A protein surface that mixes hydrophobic side chains with lysines and arginines poses a double problem: a binder must cover the nonpolar groups while leaving the charges with water or suitable partners. The target here, a ribosomal protein eL8/eL30/eS12/Gadd45 domain-containing protein from a Clostridiaceae bacterium, presented such a site.

Target sequence: MRRKIQLGIIVVVGISEKSKSYLGLARRAGKLAIGQDKTLQAIRVRESALVILSEDCGTAAERKIRGKAKTASVKVLTLGTRTELGQAIGLAPVSALAVLDRGFAAIIEKYENSNRVLVED

Starting 67-residue minibinder: SEEEEESRRFFREAFPLLIDLIEMIEEEEEKLEEGDEEAIDEIISNISTAPIVLKLIIEEIKRIRSQ

Modelled complex:
């Protein structure tokens, strides 16, 4: 995982190998909405358990997705670049995903939370 | 062969995920004993996800046998 300083805050960016594997398995299980439109749809119909955005997602798309997710009380994680997300699921670069299963979502959140380190000073 | 390598990679990912789900259930059970009501929802979610992973494993085994 890489570090990125943004607005004076150290943000750990990237995606763990475990999360890459679990996203691939989630797709194989039919539990992944892929792309911005399908992610927004999954949020709208209350099928999204977790939203994942790439760190290089466009500003307008990011704002729209975060707004809809917040209204629906769906957690959003920023994990990796579009290329990294695409590679994790065997596709071209993708800026947004929705995990459609709570168990997959919970385990991804657990690994990303425990592997995130905010380095201060 | 390529098919054997793909199956080996699949099992290397799927079995650990199943183990992770079981371990998470154990952790949430400890929280439930401490009165954390949110642990119930997490236990149900992990229990509900385990059959999904098992189905993937079973289908891969069947695919190998049909070669």
């Amino acid at each position: 995982m890489r570090r990125k300083i943004q607005l004076g805050i150290i943000v750990v960016v990237g995606i763990s190998e475990k999360s890459k594997s679990y996203l691939g398995l989630a797709r194989r299980a039919g539990k992944l909405a892929i792309g911005q439109d399908k992610t927004l749809q999954a949020i709208r119909v209350r099928e999204s358990a977790l939203v994942i955005l790439s760190e290089d997602c466009g500003t307008a798309a990011e704002r729209k997705i975060r707004g809809k997710a917040k209204t629906a009380s769906v957690k959003v994680l920023t994990l990796g670049t579009r290329t990294e997300l695409g590679q994790a699921i065997g596709l071209a670069p993708v800026s947004a995903l929705a995990v459609l299963d709570r168990g997959f979502a919970a385990i991804i959140e657990k690994y990303e939370n425990s592997n995130r380190v905010l380095v201060e000073d | 062969s390529e098919e054997e390598e793909e199956s080996r990679r699949f099992f290397r990912e799927a079995f650990p995920l199943l183990i992770d789900l079981i371990e998470m259930i154990e952790e949430e059970e400890e929280k439930l004993e401490e009165g954390d009501e949110e642990a119930i929802d997490e236990i149900i979610s992990n229990i509900s996800t385990a059959p999904i992973v098992l189905k993937l494993i079973i289908e891969e085994i069947k695919r190998i046998r049909s070669q």

All structures and binding outcomes described here were computed, and none was measured.

In the starting design, which served as the first lead, the binder's first helix laid Leu17 against target Tyr22, Leu25, Phe104 and Ile107. Its second helix placed Thr49 against target Gly103, and Leu56 and Glu60 beside target Arg28.

## Mutant 1

P16E+L17H+S45V, compared with the starting design, was predicted to reduce affinity. Binder Glu16 gained a salt bridge to target Lys18, and Val45 still met target Arg102. His17, however, lost target Ile107 and put a polar ring in hydrophobic surroundings, which may have outweighed the new charge pair.

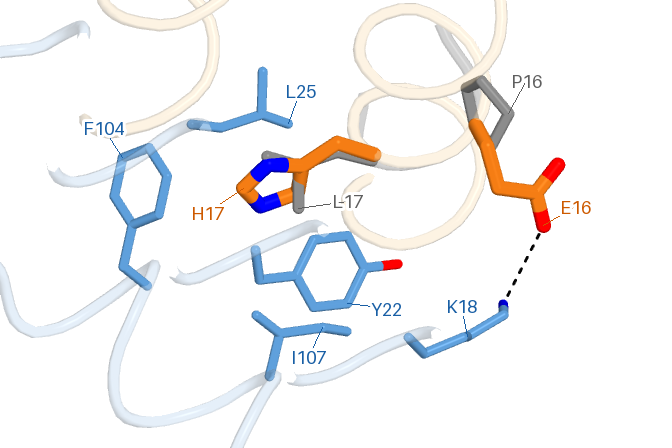
L17H and P16E near target Lys18, Tyr22, Leu25, Phe104 and Ile107, with old side chains gray, new ones orange and target residues blue. These views use one predicted model apiece and draw its polar contacts as dashes; the text counts only contacts that most of the models share.

## Mutant 2

For L56Q+E60M, the modelled interface bound far worse. Binder Leu56 had rested on target Arg28 and Ala29, while Glu60 paired with that arginine. The mutant could not be placed reliably, perhaps because nonpolar packing and charge pairing were disturbed together.

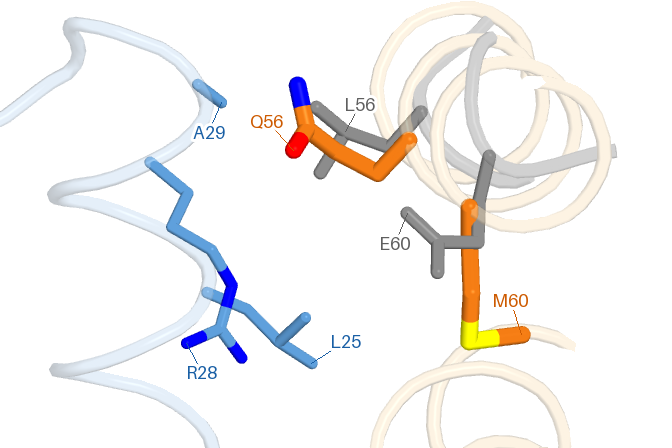
L56Q and E60M with target Leu25, Arg28 and Ala29.

## Mutant 3

Against the current lead, F10K+P16R+D20W lost heavily on predicted affinity. Binder Lys10 and Arg16 approached target Arg28 and Lys18, respectively, probably causing repulsion. Trp20 found new packing but gave up the aspartate's hydrogen bonds to target Tyr22 and Tyr111.

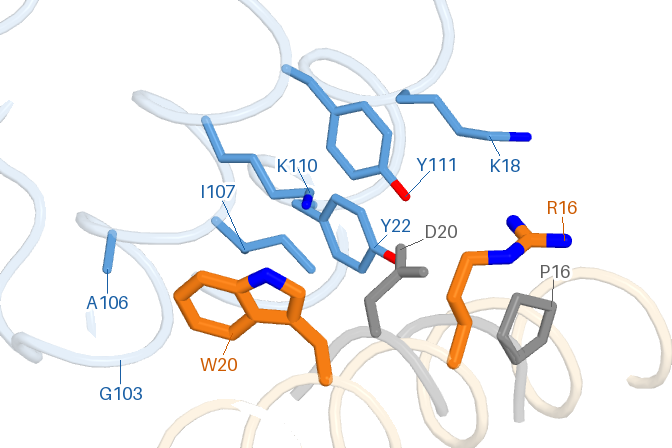
D20W and P16R with target Lys18, Tyr22, Ala106, Ile107, Lys110 and Tyr111.

## Mutant 4

After A14V+L17N+D20T, the binder was expected to hold the target far more loosely than the current lead did. No dependable binding geometry emerged. Losing both the hydrophobic packing of binder Leu17 and the carboxylate of Asp20 was a plausible cause, although Val14 may have contributed.

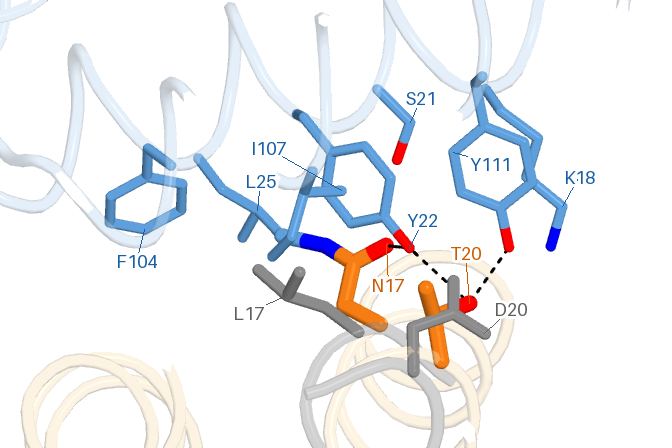
L17N and D20T with target Tyr22, Leu25, Phe104, Ile107 and Tyr111.

## Mutant 5

P16S+S66A, compared with the current lead, was predicted to enhance affinity greatly. Binder Pro16 had only grazed target Lys18 and Tyr22; now Ser16 and Leu17 both made backbone hydrogen bonds with that tyrosine. Proline lacks an amide hydrogen and distorts helices, so its removal may have let the first helix settle against the target. Binder position 66 made no lasting contact, making P16S the likelier contributor, though neither was tested alone. Both were carried forward.

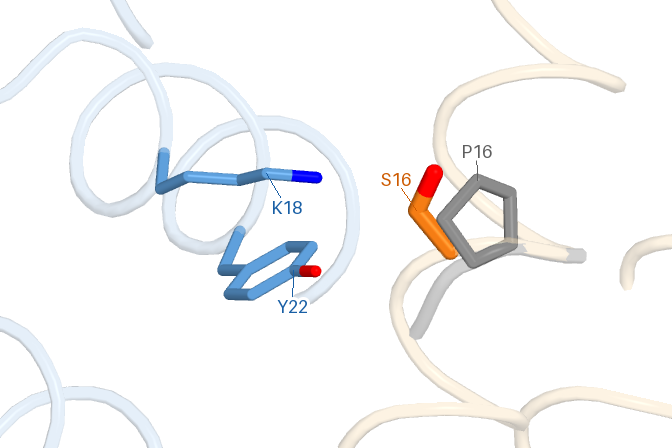
P16S beside target Lys18 and Tyr22.

## Mutant 6

For E13L+L56I, the modelled interface bound about as well as before. Binder Leu13 exchanged a hydrogen bond to target Ser21 for added packing on Tyr22 and Leu25, while binder Ile56 retained target Arg28 and Ala29. The lead was unchanged.

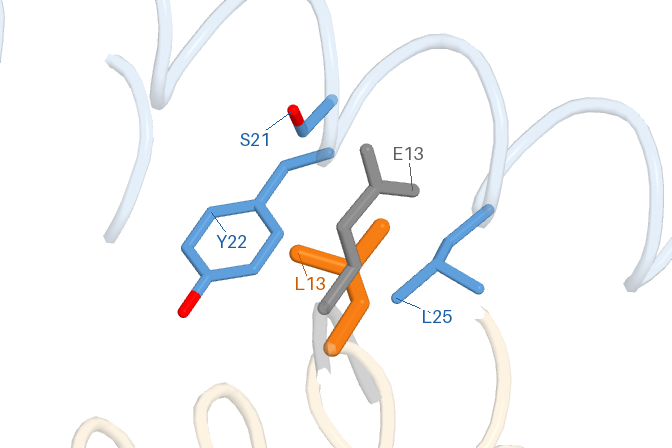
E13L with target Ser21, Tyr22 and Leu25.

## Mutant 7

Against the current lead, D20E+E60K lost by a wide margin on predicted affinity. The longer binder Glu20 reached target Lys110 and Tyr111 but left Tyr22, and both backbone bonds to Tyr22 vanished. Charge reversal at binder position 60 also removed its salt bridge to target Arg28. A new bridge from binder Glu6 to that arginine apparently could not compensate.

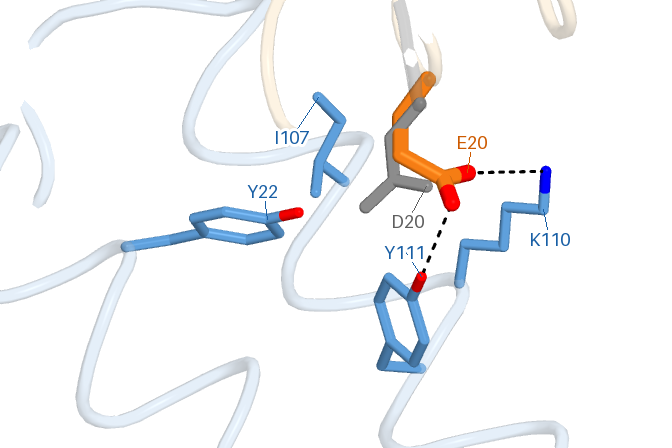
D20E among target Tyr22, Ile107, Lys110 and Tyr111.

## Mutant 8

After S45D+N46Y+P51V, the binder was expected to grip the target more tightly than the current lead did. Binder Tyr46 lay against target Gly103 and Ala106, which asparagine had scarcely reached, and Asp45 brought negative charge to the existing contact with target Arg102. Val51 made no steady contact but removed another helical proline, and binder Ser16 gained a hydrogen bond to target Tyr22. Any of the three substitutions could have helped, and all entered the lead.

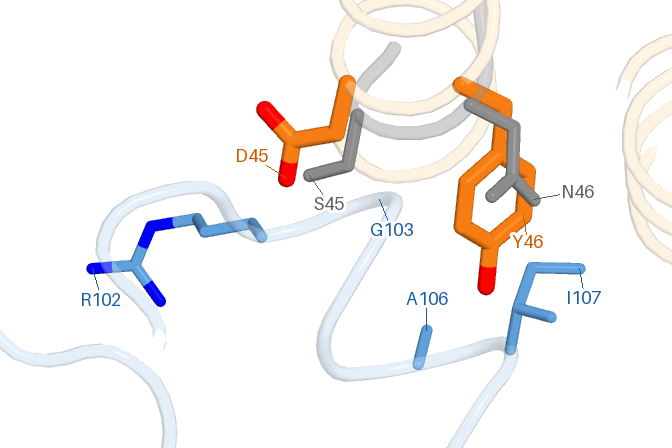
S45D and N46Y with target Arg102, Gly103, Ala106 and Ile107.

## Mutant 9

A14K+L17P, relative to the new lead, was predicted to reduce affinity sharply. Binder Lys14 sat near the like charge of target Arg28, while Pro17 lost target Phe104 and Ile107. Binder Phe10 lost its packing too, suggesting a wider disturbance of the helix.

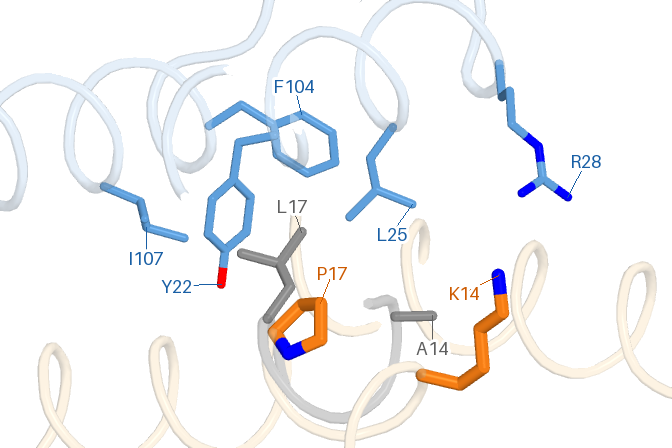
L17P and A14K with target Tyr22, Leu25, Arg28, Phe104 and Ile107.

## Mutant 10

For S16T+L17F+E27L, computed binding was essentially unchanged. Binder Phe17 kept the leucine's packing partners, although Thr16 lost the serine's hydrogen bonds. Binder Glu23 took over the salt bridge from position 27 to target Lys110, possibly cushioning that loss.

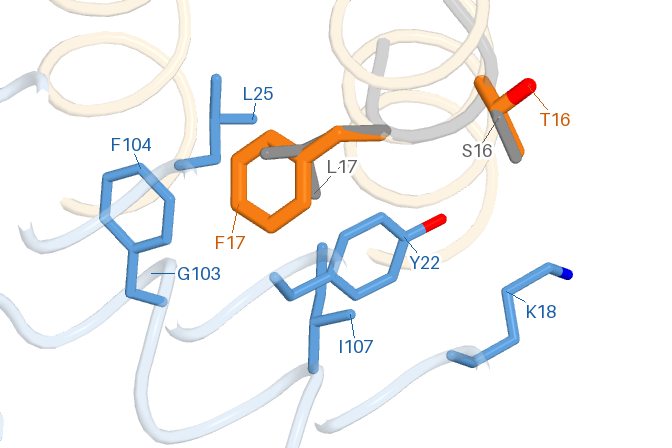
L17F and S16T with target Lys18, Tyr22, Leu25, Phe104 and Ile107.

## Mutant 11

Against the current lead, F10Y+D20S lost on predicted affinity. Binder Tyr10 added a hydrogen bond to target Arg28, and Ser20 kept one to target Tyr111. Target Tyr22, however, lost bonds from binder positions 16, 17 and 20, which may explain the decline.

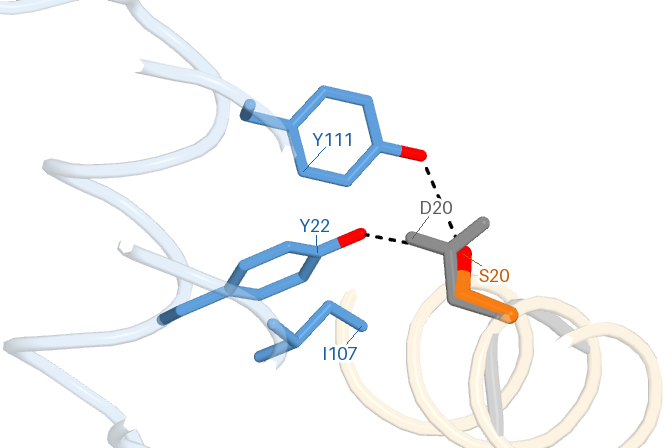
D20S beside target Tyr22, Ile107 and Tyr111.

## Mutant 12

After E27W+T49Y, the binder was expected to hold on far more loosely than the current lead, and its placement was uncertain. Binder Thr49 had hydrogen-bonded to target Asp101 and the Gly103 backbone, a close fit that probably could not admit tyrosine. Trp27 also removed a charge partner of target Lys110.

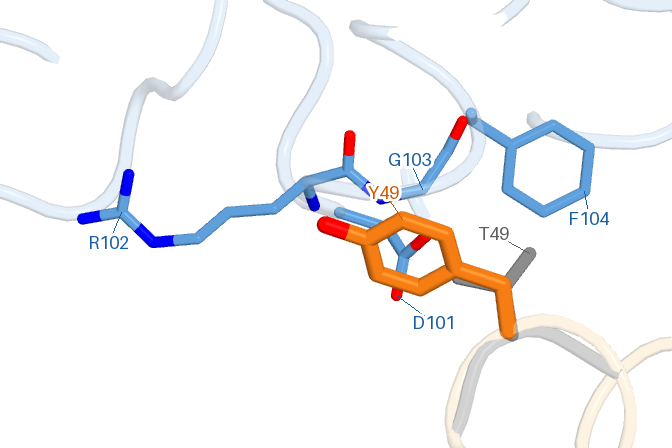
T49Y, overlaid on the earlier design's pose, with target Asp101, Arg102, Gly103 and Phe104.

## Mutant 13

A50I+K55E+K62E, compared with the current lead, was predicted to preserve affinity. None of these binder positions consistently touched the target before or after. Extra negative charge outside the interface seemed to offer little, despite the basic site.

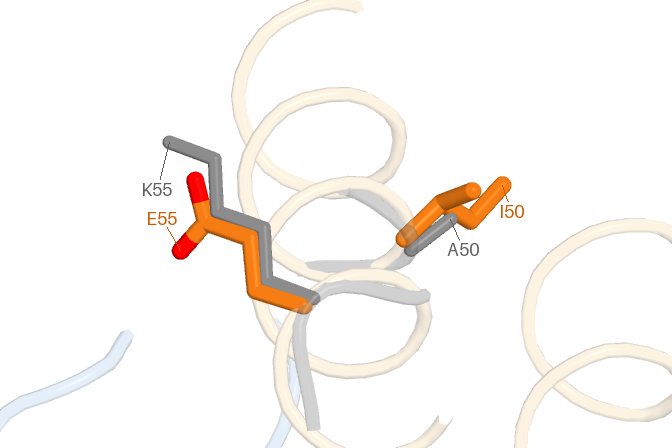
A50I and K55E, with no target residue near enough to draw.

## Mutant 14

For L17M+D45N+Y46L, the modelled interface bound much as the lead's did. The flexible binder Met17 reproduced the leucine's contacts, and Asn45 stayed on target Arg102. Leu46 only brushed target Gly103, suggesting that neither the ring at binder position 46 nor the charge at 45 was essential.

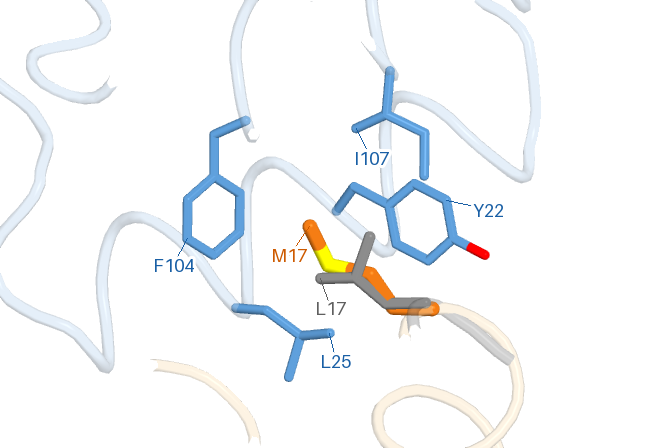
L17M against target Tyr22, Leu25, Phe104 and Ile107.

## Mutant 15

Against the current lead, E13A+E27D tied on predicted affinity. Binder Ala13 gave up the hydrogen bond to target Ser21 and touched Leu25 instead, while the shorter binder Asp27 no longer reached target Lys110. Both polar contacts appeared dispensable, perhaps because water competed for them.

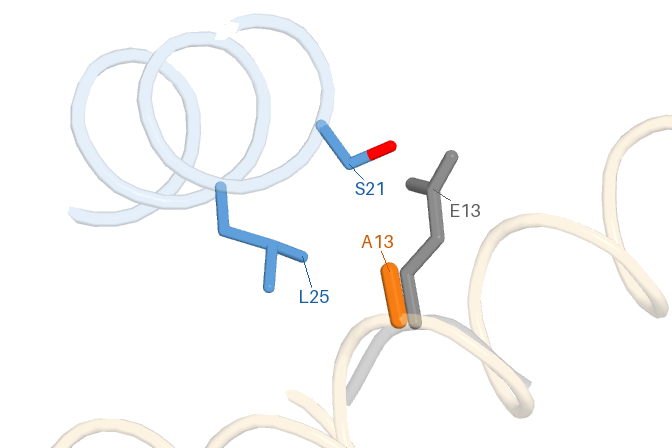
E13A near target Ser21 and Leu25.

## Mutant 16

After L17M+L56F, the binder's computed hold was far looser than the current lead's. Both positions kept their partners, and binder Asp20 replaced Leu21 in touching target Ile107, so the contacts did not explain the drop. Since Met17 had been tolerated in mutant 14, suspicion fell on the bulky Phe56 against target Arg28 and Ala29.

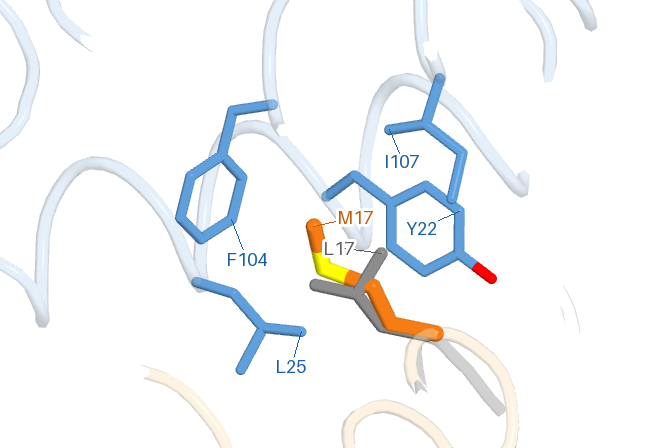
L17M with target Tyr22, Leu25, Phe104 and Ile107.

## Mutant 17

E13Q+I52V was predicted to maintain the current lead's affinity. Binder Gln13 kept the hydrogen bond to target Ser21, which needs no charge, and Val52 settled against target Lys31, where isoleucine had made only glancing contact.

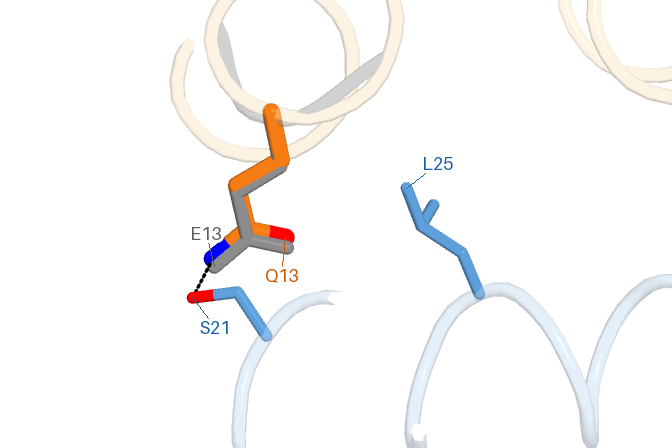
E13Q beside target Ser21 and Leu25.

## Mutant 18

For R8K+R9K+D45N, modelled binding was about the same as the lead's. Binder positions 8 and 9 remained positive and outside the interface, while Asn45 lay on target Arg102 as aspartate had.

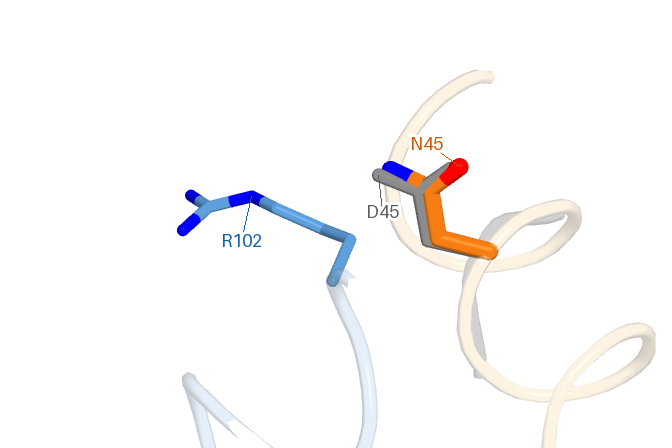
D45N next to target Arg102.

## Mutant 19

Against the current lead, E13L+L17F+V53A came out level on predicted affinity. Binder Leu13 spread onto target Tyr22 and Leu25, Phe17 preserved the existing contacts, and Ala53 lost a marginal one with target Phe104. The added packing may have balanced the loss of binder Ser16's side-chain hydrogen bonds.

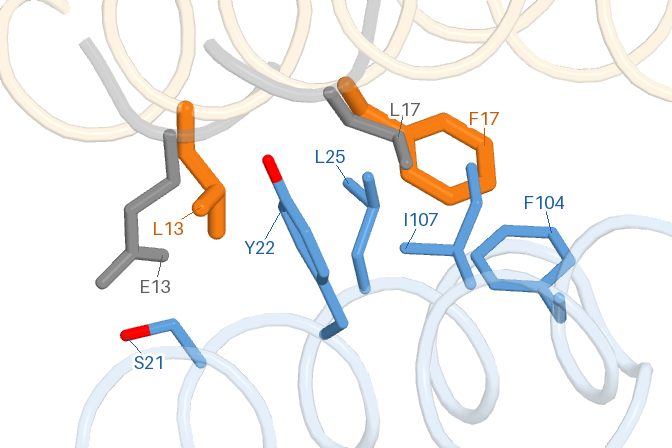
L17F and E13L with target Ser21, Tyr22, Leu25, Phe104 and Ile107.

## What the target asked of a binder

The best design was mutant 8, carrying P16S+S45D+N46Y+P51V+S66A. Its interface was modelled with confidence, and it was predicted to bind far better than the starting design.

Final sequence: SEEEEESRRFFREAFSLLIDLIEMIEEEEEKLEEGDEEAIDEIIDYISTAVIVLKLIIEEIKRIRAQ

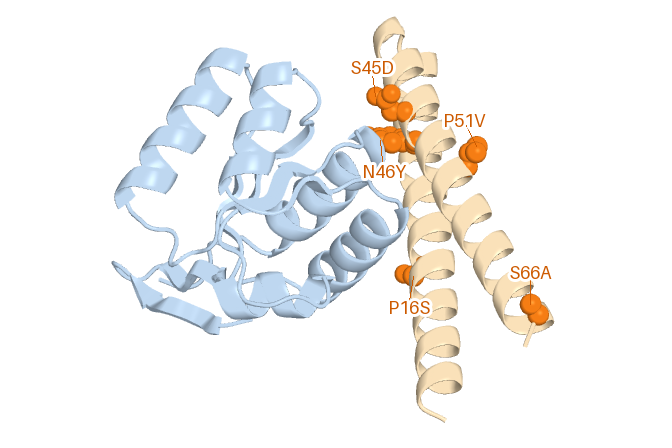
The final complex, with the target pale blue, the binder pale orange and side chains that differ from the start as orange spheres.

The predictions favored a hydrophobic residue at binder position 17, whether leucine, methionine or phenylalanine, over target Tyr22, Leu25, Phe104 and Ile107. Nearby, they favored serine or threonine at binder position 16, and Asp20 hydrogen-bonded to target Tyr22 and Tyr111. On the second helix, they favored the small Thr49 at target Asp101 and Gly103, with leucine or isoleucine at binder position 56 and Glu60 joining Phe10 around target Arg28. Binder positions 13, 27, 45 and 46 were more permissive.

Because substitutions came in groups, these preferences remained inferences. The predictions argued against helical prolines, polar residues at binder position 17, aromatic bulk at 49 or 56, and positive charges facing target Lys18 or Arg28.